A binder for this site has to handle grease and charge together. The target is a hydrogenase maturation protease from a Candidatus Woesearchaeota archaeon, and its helices present phenylalanine, leucine and methionine side chains beside several acidic ones. Covering the nonpolar surface can pay, but carboxylates that lose their water need polar partners in return.

Target sequence: MRNLYVFGNEYLEDDNFGHKVAQHLKKKFKIVTCYSPETLLDAGEKEIIILDVVKNAEKPIIIDDISKLKTNKIISLHDFDLGFFLNLMNNMGIKRKIKIIGIPAKGNIRETTRKVIGLIG

The binder is a 116-residue nanobody, numbered sequentially rather than by an antibody scheme.

Starting sequence: EVQLVESGGGLVQAGGSLRLSCAASGSRISSYTTGWYRQAPGKQRVVVASILRTGHTLYSNSVKGRFTISRDNAKNTVYLQMNSLKPEDTAVYYCWLYKGNGQEYWGQGTQVTVSS

Predicted starting complex, target first:
Amino acid sequence: MRNLYVFGNEYLEDDNFGHKVAQHLKKKFKIVTCYSPETLLDAGEKEIIILDVVKNAEKPIIIDDISKLKTNKIISLHDFDLGFFLNLMNNMGIKRKIKIIGIPAKGNIRETTRKVIGLIG
Amino acid sequence: EVQLVESGGGLVQAGGSLRLSCAASGSRISSYTTGWYRQAPGKQRVVVASILRTGHTLYSNSVKGRFTISRDNAKNTVYLQMNSLKPEDTAVYYCWLYKGNGQEYWGQGTQVTVSS
């Protein structure tokens, strides 16, 4: 069962949609709650799959270019540091294949879940 | 304003050791990711070692096993213990602090020269 690394605060009503979607993914994925990018240091798998809420997203999208996260221009709402941290790991020679699934801050949970499953593959 | 002041650089023979210190003011180092970069003549500045807010340490492959980053929160100081030095380690070493949201701070640098 693959890990799904979920950013956001599950206890904040305006920041918990990623965790709400993740609850519907428990049958397929082991959910790992991330309060900071440092949690990714313990990841041992070759591909790290991240679920995060992104600003102004209308529907789920894939973000696979970590350089866009370096400046926060692609708009992760949860941590300006995620892109910077991933780049730091890469520059240290800690090479990981990263797939980020960006979702809207709110919406239909089941519809979003289906789209997320399709994007993960 | 965050200020970082490096010390401990100098000339050392290959196989020797040096300890770099970085005294910080204007911010608590325990609240941020800090580290060391180096720039060899004619090369880009590259990361050497980092210590995260959580205390996790990261090292580039070229120094892993030879260098140790640490911090002393009471002295607000970051250290780089450099052992088994090689001529390839010759560079200006910079202390670095990442305050978040794209804000980085740098020291003035300290020269390390490793003779064969």

Every structure and binding verdict here comes from computation, not experiment. Each variant is built on and compared with the reference, the best design so far, beginning with the starting sequence.

## Variant 1: CDR2 and CDR3 together

Does combining R53T, L58F, Y98Q and G100K improve binding?

Result: No, a large predicted regression. In the reference, Arg53 forms a salt bridge with the target's Glu38, Leu58 rests on its Met92, Tyr98 hydrogen-bonds to its Asp81 and packs against its Phe84, and Gly100 grazes Asp81. The variant has no reliable bound structure, and the blame cannot be divided among the replacements.

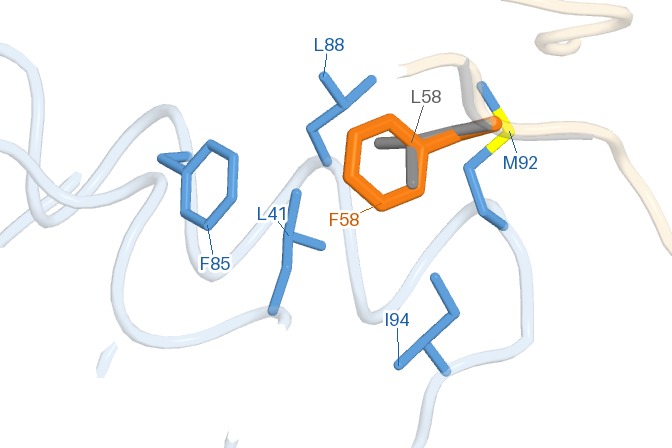
L58F, laid onto the reference pose near target Leu88 and Met92, with the old side chain gray, the new one orange and target residues blue. Only one of the repeated predictions is pictured each time, with dashes for its possible hydrogen bonds; some don't hold up in repeat predictions, and the text doesn't count them.

## Variant 2: Position 54

With T54S in CDR2, would the complex be more or less stable?

Result: About equally stable, by prediction. Thr54 packs against the target's Glu38, while serine, one methyl group smaller, only brushes its Asp42. The binder's Thr33 gains a hydrogen bond to Glu38, which may offset the lost packing. The reference stays.

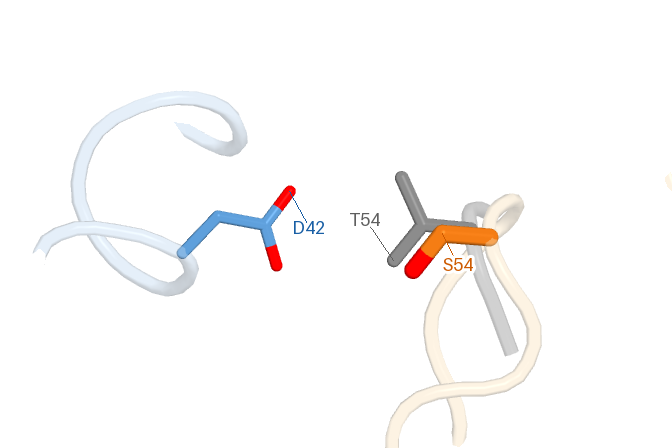
T54S near target Asp42, with the old binder laid onto the new pose.

## Variant 3: Position 96

Is W96M, in CDR3, worth pursuing?

Result: Yes, it is predicted to bind better. Both side chains pack against the target's Phe84, and the gains appear elsewhere: the binder's Ser50 meets target Leu88, and its Tyr98 adds a hydrogen bond to the backbone of target Phe80. Slim, flexible methionine may let its neighbors settle more easily than a rigid indole does. This becomes the reference.

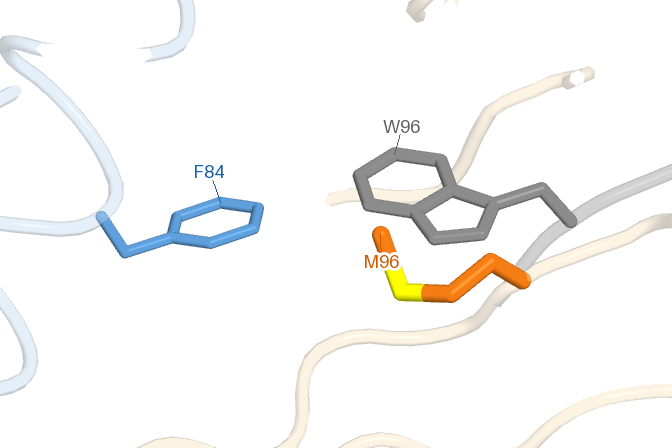
W96M beside target Phe84.

## Variant 4: Three CDR2 positions and Tyr98

Would L52T, R53Y, H56W and Y98I together mature affinity?

Result: No, predicted affinity erodes severely. In the reference, Leu52 lies against the target's Glu38, Leu41 and Phe85, His56 also touches Leu41, and Arg53 bonds to target Ser36 and Glu38. Tyrosine cannot reproduce Arg53's salt bridge, nor isoleucine Tyr98's hydrogen bonds. These are plausible costs, but no credible complex emerges to confirm them.

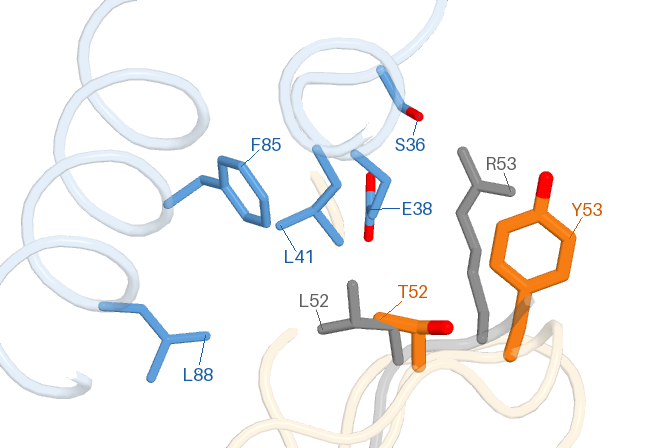
L52T and R53Y laid onto the reference pose near target Ser36, Glu38, Leu41 and Phe85.

## Variant 5: Position 33

How does binding shift with T33I in CDR1?

Result: Predicted binding holds about level. Thr33 hydrogen-bonds to the target's Glu38 and packs against its Phe84. Isoleucine keeps only the packing, so a greasier side chain seems to roughly compensate for the missing hydroxyl. The replacement is not kept.

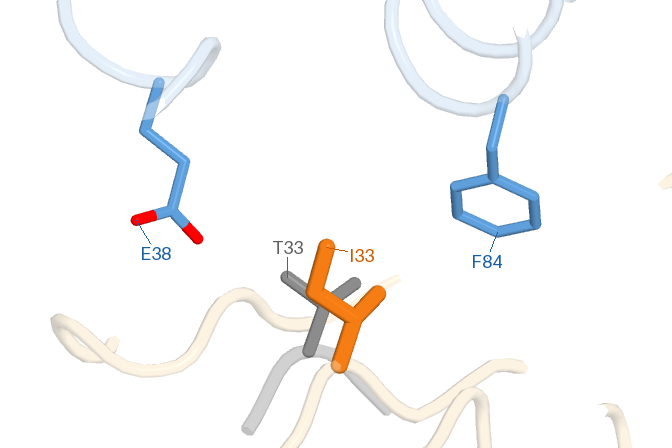
T33I beside target Glu38 and Phe84.

## Variant 6: Positions 53, 58, 59 and 96

Do R53W, L58M, Y59F and M96I add up to an improvement?

Result: No, the prediction is far worse, with no dependable docking arrangement. Tryptophan removes the charge that Arg53 offers the target's Glu38. The others reshape nonpolar contacts: Leu58 on target Leu88 and Met92, Tyr59 at the edge of Met92, and Met96 on target Phe84. Even conservative-looking replacements could contribute.

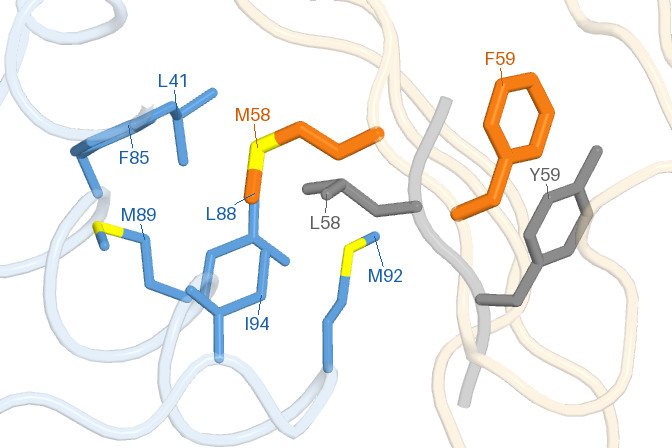
L58M and Y59F near target Leu88, Met89 and Met92.

## Variant 7: Positions 52, 56, 96 and 101

Would L52S, H56R, M96W and N101L make the complex more or less stable?

Result: Less stable, as modelled. Arg56 trades histidine's contact with the target's Leu41 for a salt bridge to its Asp42. Trp96 reaches target Leu88 as well as Phe84, and Leu101 adds packing on target Phe80 while keeping the backbone hydrogen bond to Asp81.

However, Ser52 loses leucine's contact with target Phe85 and hardly reaches Glu38 or Leu41. Both contacts gained with W96M also vanish. These losses may outweigh the additions.

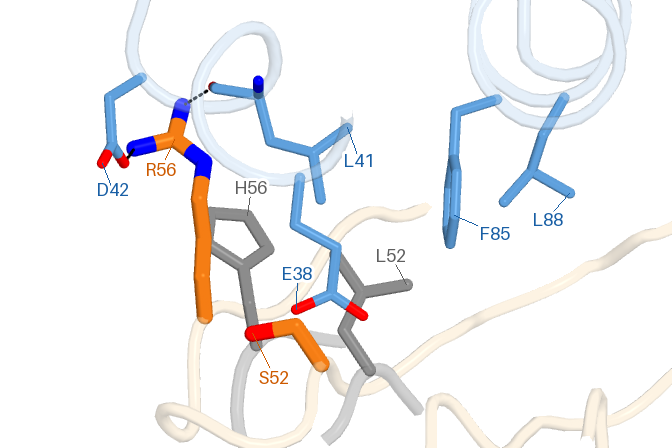
L52S and H56R near target Glu38, Leu41, Asp42 and Phe85.

## Variant 8: Position 52

Is L52M worth pursuing?

Result: Not for binding, which is predicted to stay about the same. Methionine keeps leucine's packing on the target's Glu38 and Phe85. It lets go of target Leu41, which the binder's Leu58 picks up. A similarly sized nonpolar chain appears to serve equally well, and Leu52 stays.

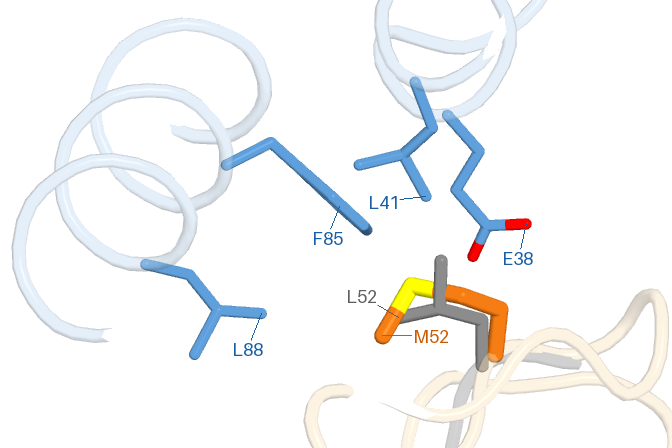
L52M among target Glu38, Leu41, Phe85 and Leu88.

## Variant 9: All three loops

Do T33Y, H56W, L58Q and Y98S mature affinity?

Result: No, computed affinity falls steeply, and the binder cannot be placed with confidence. Larger rings replace Thr33, by the target's Glu38 and Phe84, and His56, by its Leu41. Glutamine brings a polar amide to Leu58's greasy contacts, while serine lacks Tyr98's ring and reach. Crowding and lost packing are both possible causes.

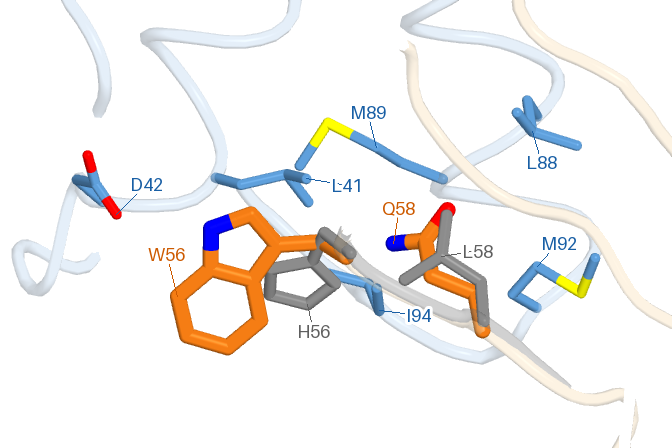
L58Q and H56W laid onto the reference pose near target Leu41, Asp42, Leu88 and Met92.

## Variant 10: Positions 52, 58, 98 and 100

Which way does binding move with L52F, L58E, Y98L and G100P?

Result: Sharply downward in the prediction, with no trustworthy pose. Phenylalanine adds bulk at 52, glutamate puts a charge where Leu58 meets the target's Leu88 and Met92, and proline restricts the backbone near its Asp81. Leucine cannot make Tyr98's hydrogen bonds. All four variants replacing Tyr98 fare this badly, although each carries other replacements.

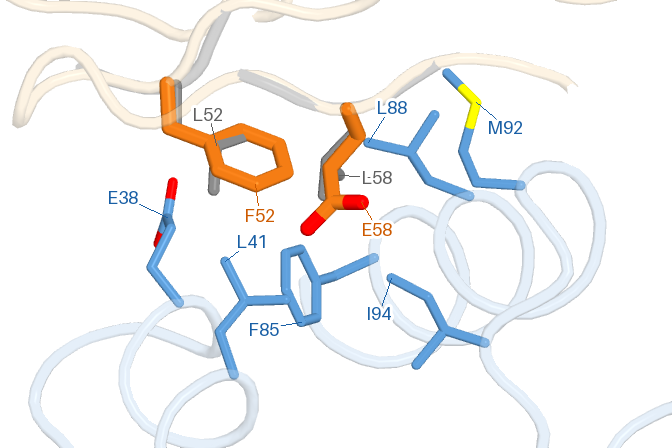
L52F and L58E laid onto the reference pose near target Leu41, Phe85, Leu88 and Met92.

## Variant 11: Position 56 and CDR3

Do H56R, M96W, N101G and E104L improve binding?

Result: No, predicted binding is neither better nor worse. Arg56 keeps histidine's packing on the target's Leu41 and adds a salt bridge to its Asp42, while Trp96 extends to its Leu88. Gly101 preserves the hydrogen bond to target Asp81, which uses the binder's backbone. Leu104, like glutamate, only skims target Phe84. Restoring tryptophan may cancel a gain elsewhere, and the reference stands.

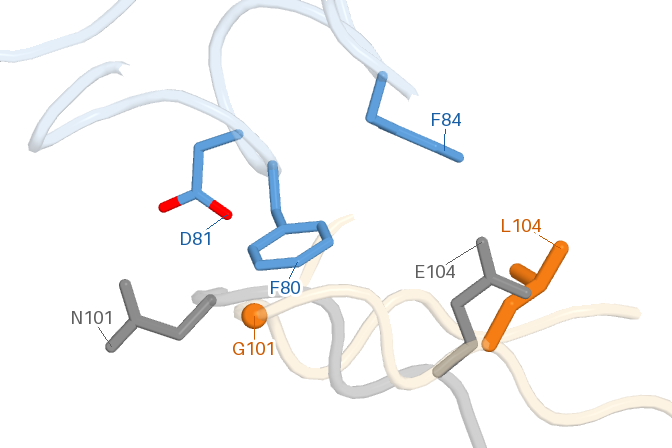
N101G and E104L near target Phe80, Asp81 and Phe84.

## Variant 12: CDR1 and CDR2

With T33I, R53P, T54S and H56R, is the complex more or less stable?

Result: More stable, according to the model. Pro53 gives up arginine's bonds to the target's Ser36 and Glu38, and Ile33 gives up threonine's bond to Glu38. Ser54 now hydrogen-bonds to that carboxylate's residue through both backbone and side chain, where Thr54 had no steady contact in this reference. Ile33 covers target Phe85 as well as Phe84, and Arg56 pairs with target Asp42 while still packing on Leu41.

Proline may shape the loop so that Ser54 can reach Glu38. T33I and T54S were each neutral alone, and R53P and H56R are never tested singly, so the credit goes to the set. All four enter the reference.

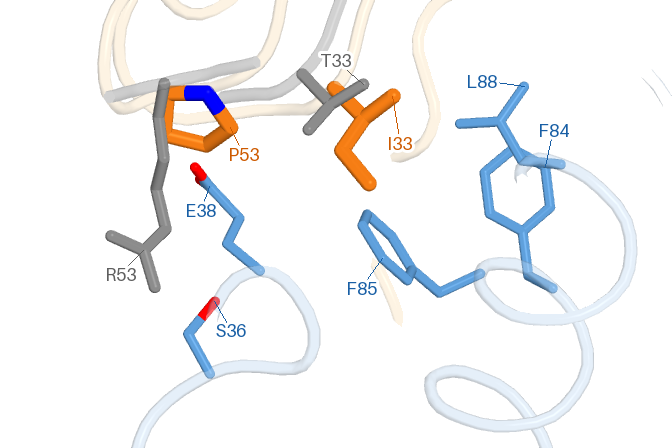
T33I and R53P near target Ser36, Glu38, Phe84 and Phe85.

## Variant 13: Positions 33, 53, 96 and 99

Is the combination of I33V, P53R, M96W and K99A worth pursuing?

Result: No, it is predicted to bind worse. The shorter Val33 loses the target's Phe84 and Phe85, and the returning Arg53 fails to recover its salt bridge with Glu38. Trp96 still meets Phe84, but the binder's Val47 and Ser50 both leave target Leu88. Neither lysine nor alanine at 99 holds a contact. Thinner nonpolar packing is a likely cause.

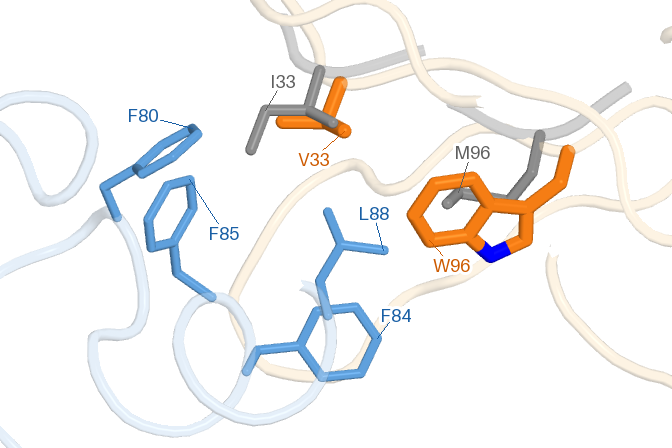
I33V and M96W near target Phe84, Phe85 and Leu88.

## Variant 14: A lysine in CDR2

Would L52K count as affinity maturation?

Result: No, predicted affinity erodes drastically, leaving no convincing complex. Leu52 packs against the target's Glu38 and Phe85. Lysine might look like a partner for the glutamate, but it probably has to bury its charge against nonpolar surface. That reading fits the tolerance of methionine here, and this time one replacement accounts for the loss.

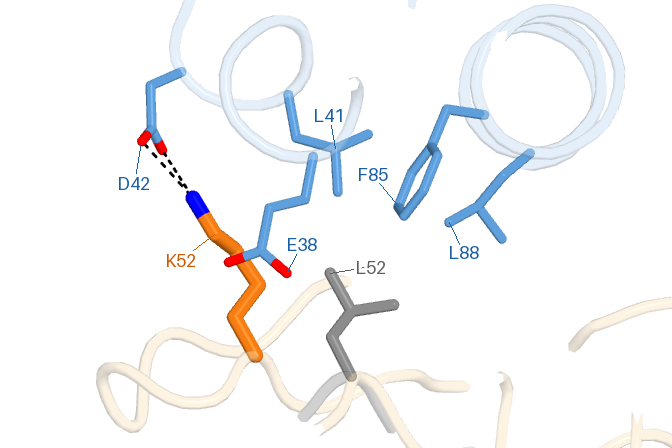
L52K laid out against target Glu38, Leu41, Asp42 and Phe85.

## Variant 15: Position 104

How does binding respond to E104L in CDR3?

Result: There is no clear predicted shift. Leucine packs against the target's Phe84, which glutamate merely grazes. Meanwhile the binder's framework Val47 exchanges target Leu88 for Asn91, possibly offsetting the gain. Glu104 stays.

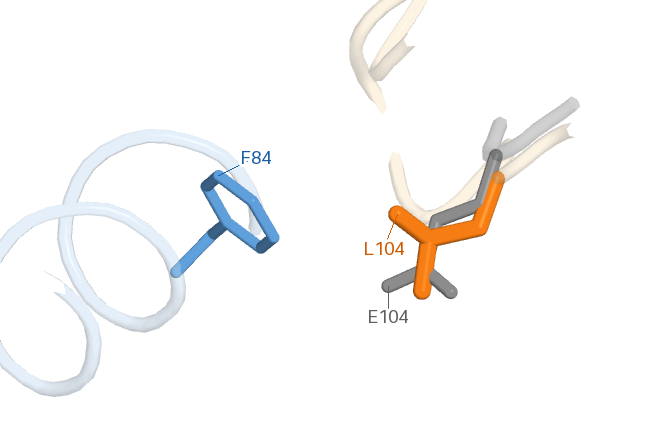
E104L beside target Phe84.

## Variant 16: Position 102

Does G102I, in CDR3, improve binding?

Result: No, the prediction is essentially unchanged. Isoleucine makes real contact with the target's Phe80, which glycine hardly touches, but the binder's Ile33 loses target Phe85. One nonpolar contact seems to be traded for another, and the reference stands.

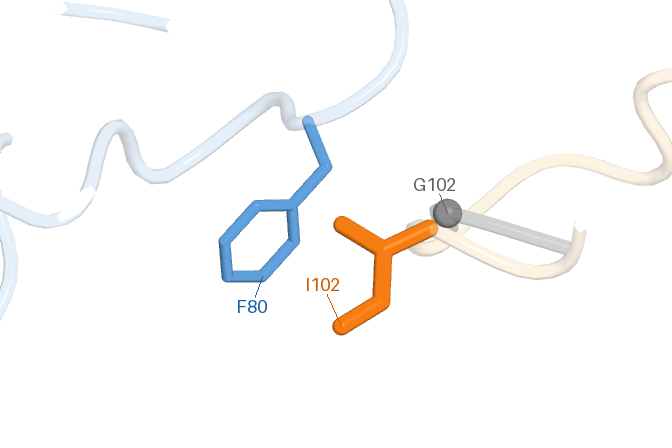
G102I beside target Phe80.

## Variant 17: A ring in CDR3

Would G102F make the complex more or less stable?

Result: About equally stable, as computed. The ring settles on the target's Lys70 rather than its Phe80. Two hydrogen bonds disappear, from the binder's Tyr98 to the Phe80 backbone and from its Asn101 backbone to target Asp81. The contacts alone do not explain why this costs so little. Gly102 stays.

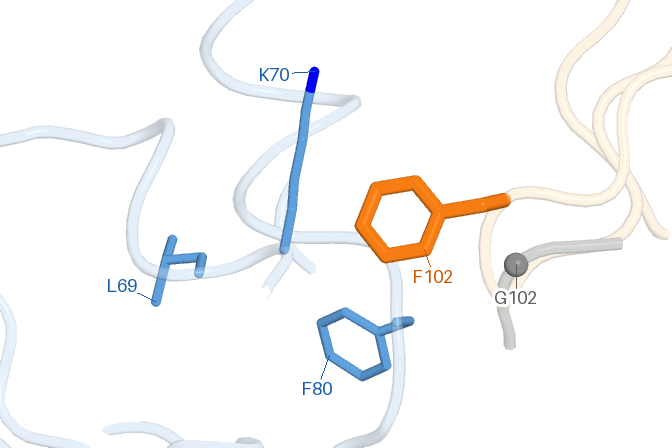
G102F near target Leu69, Lys70 and Phe80.

## What this target wants

The best design is variant 12, carrying T33I, R53P, T54S, H56R and W96M. It is predicted to bind far better than the start, with moderate confidence in the modelled interface.

Final sequence: EVQLVESGGGLVQAGGSLRLSCAASGSRISSYITGWYRQAPGKQRVVVASILPSGRTLYSNSVKGRFTISRDNAKNTVYLQMNSLKPEDTAVYYCMLYKGNGQEYWGQGTQVTVSS

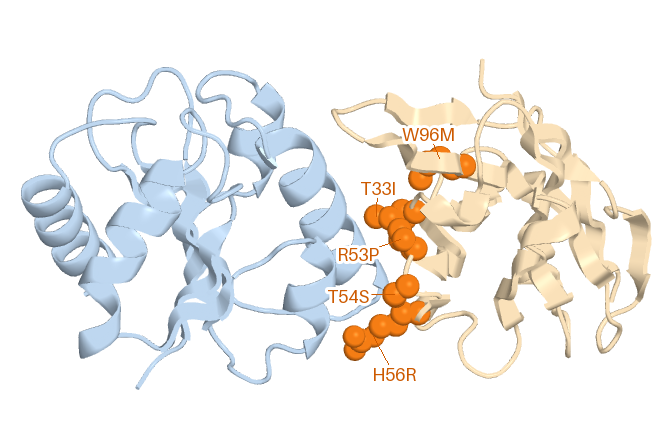
The final complex, with the target pale blue, the binder pale orange and side chains that differ from the start as orange spheres.

The predictions favor medium-sized nonpolar side chains over the target's hydrophobic face. Met96 is preferred to tryptophan against target Phe84, and leucine or methionine suits position 52 against Phe85. In the best design, Ile33 spans both rings and Leu58 covers target Leu41, Leu88 and Met92, supported by the binder's Val47 and Ser50.

The target's acids take well-placed polar partners: Ser54, next to Pro53, for Glu38; Arg56 for Asp42; and Tyr98 and the backbone of residue 101 for Asp81. The CDR2 replacements are best kept as a set with Ile33.

Above all, the predictions argue against lysine at 52. They also counsel caution in replacing Leu58 or Tyr98, though that evidence comes only from combinations. Extra nonpolar bulk at 102 or 104 adds local contact but no predicted affinity.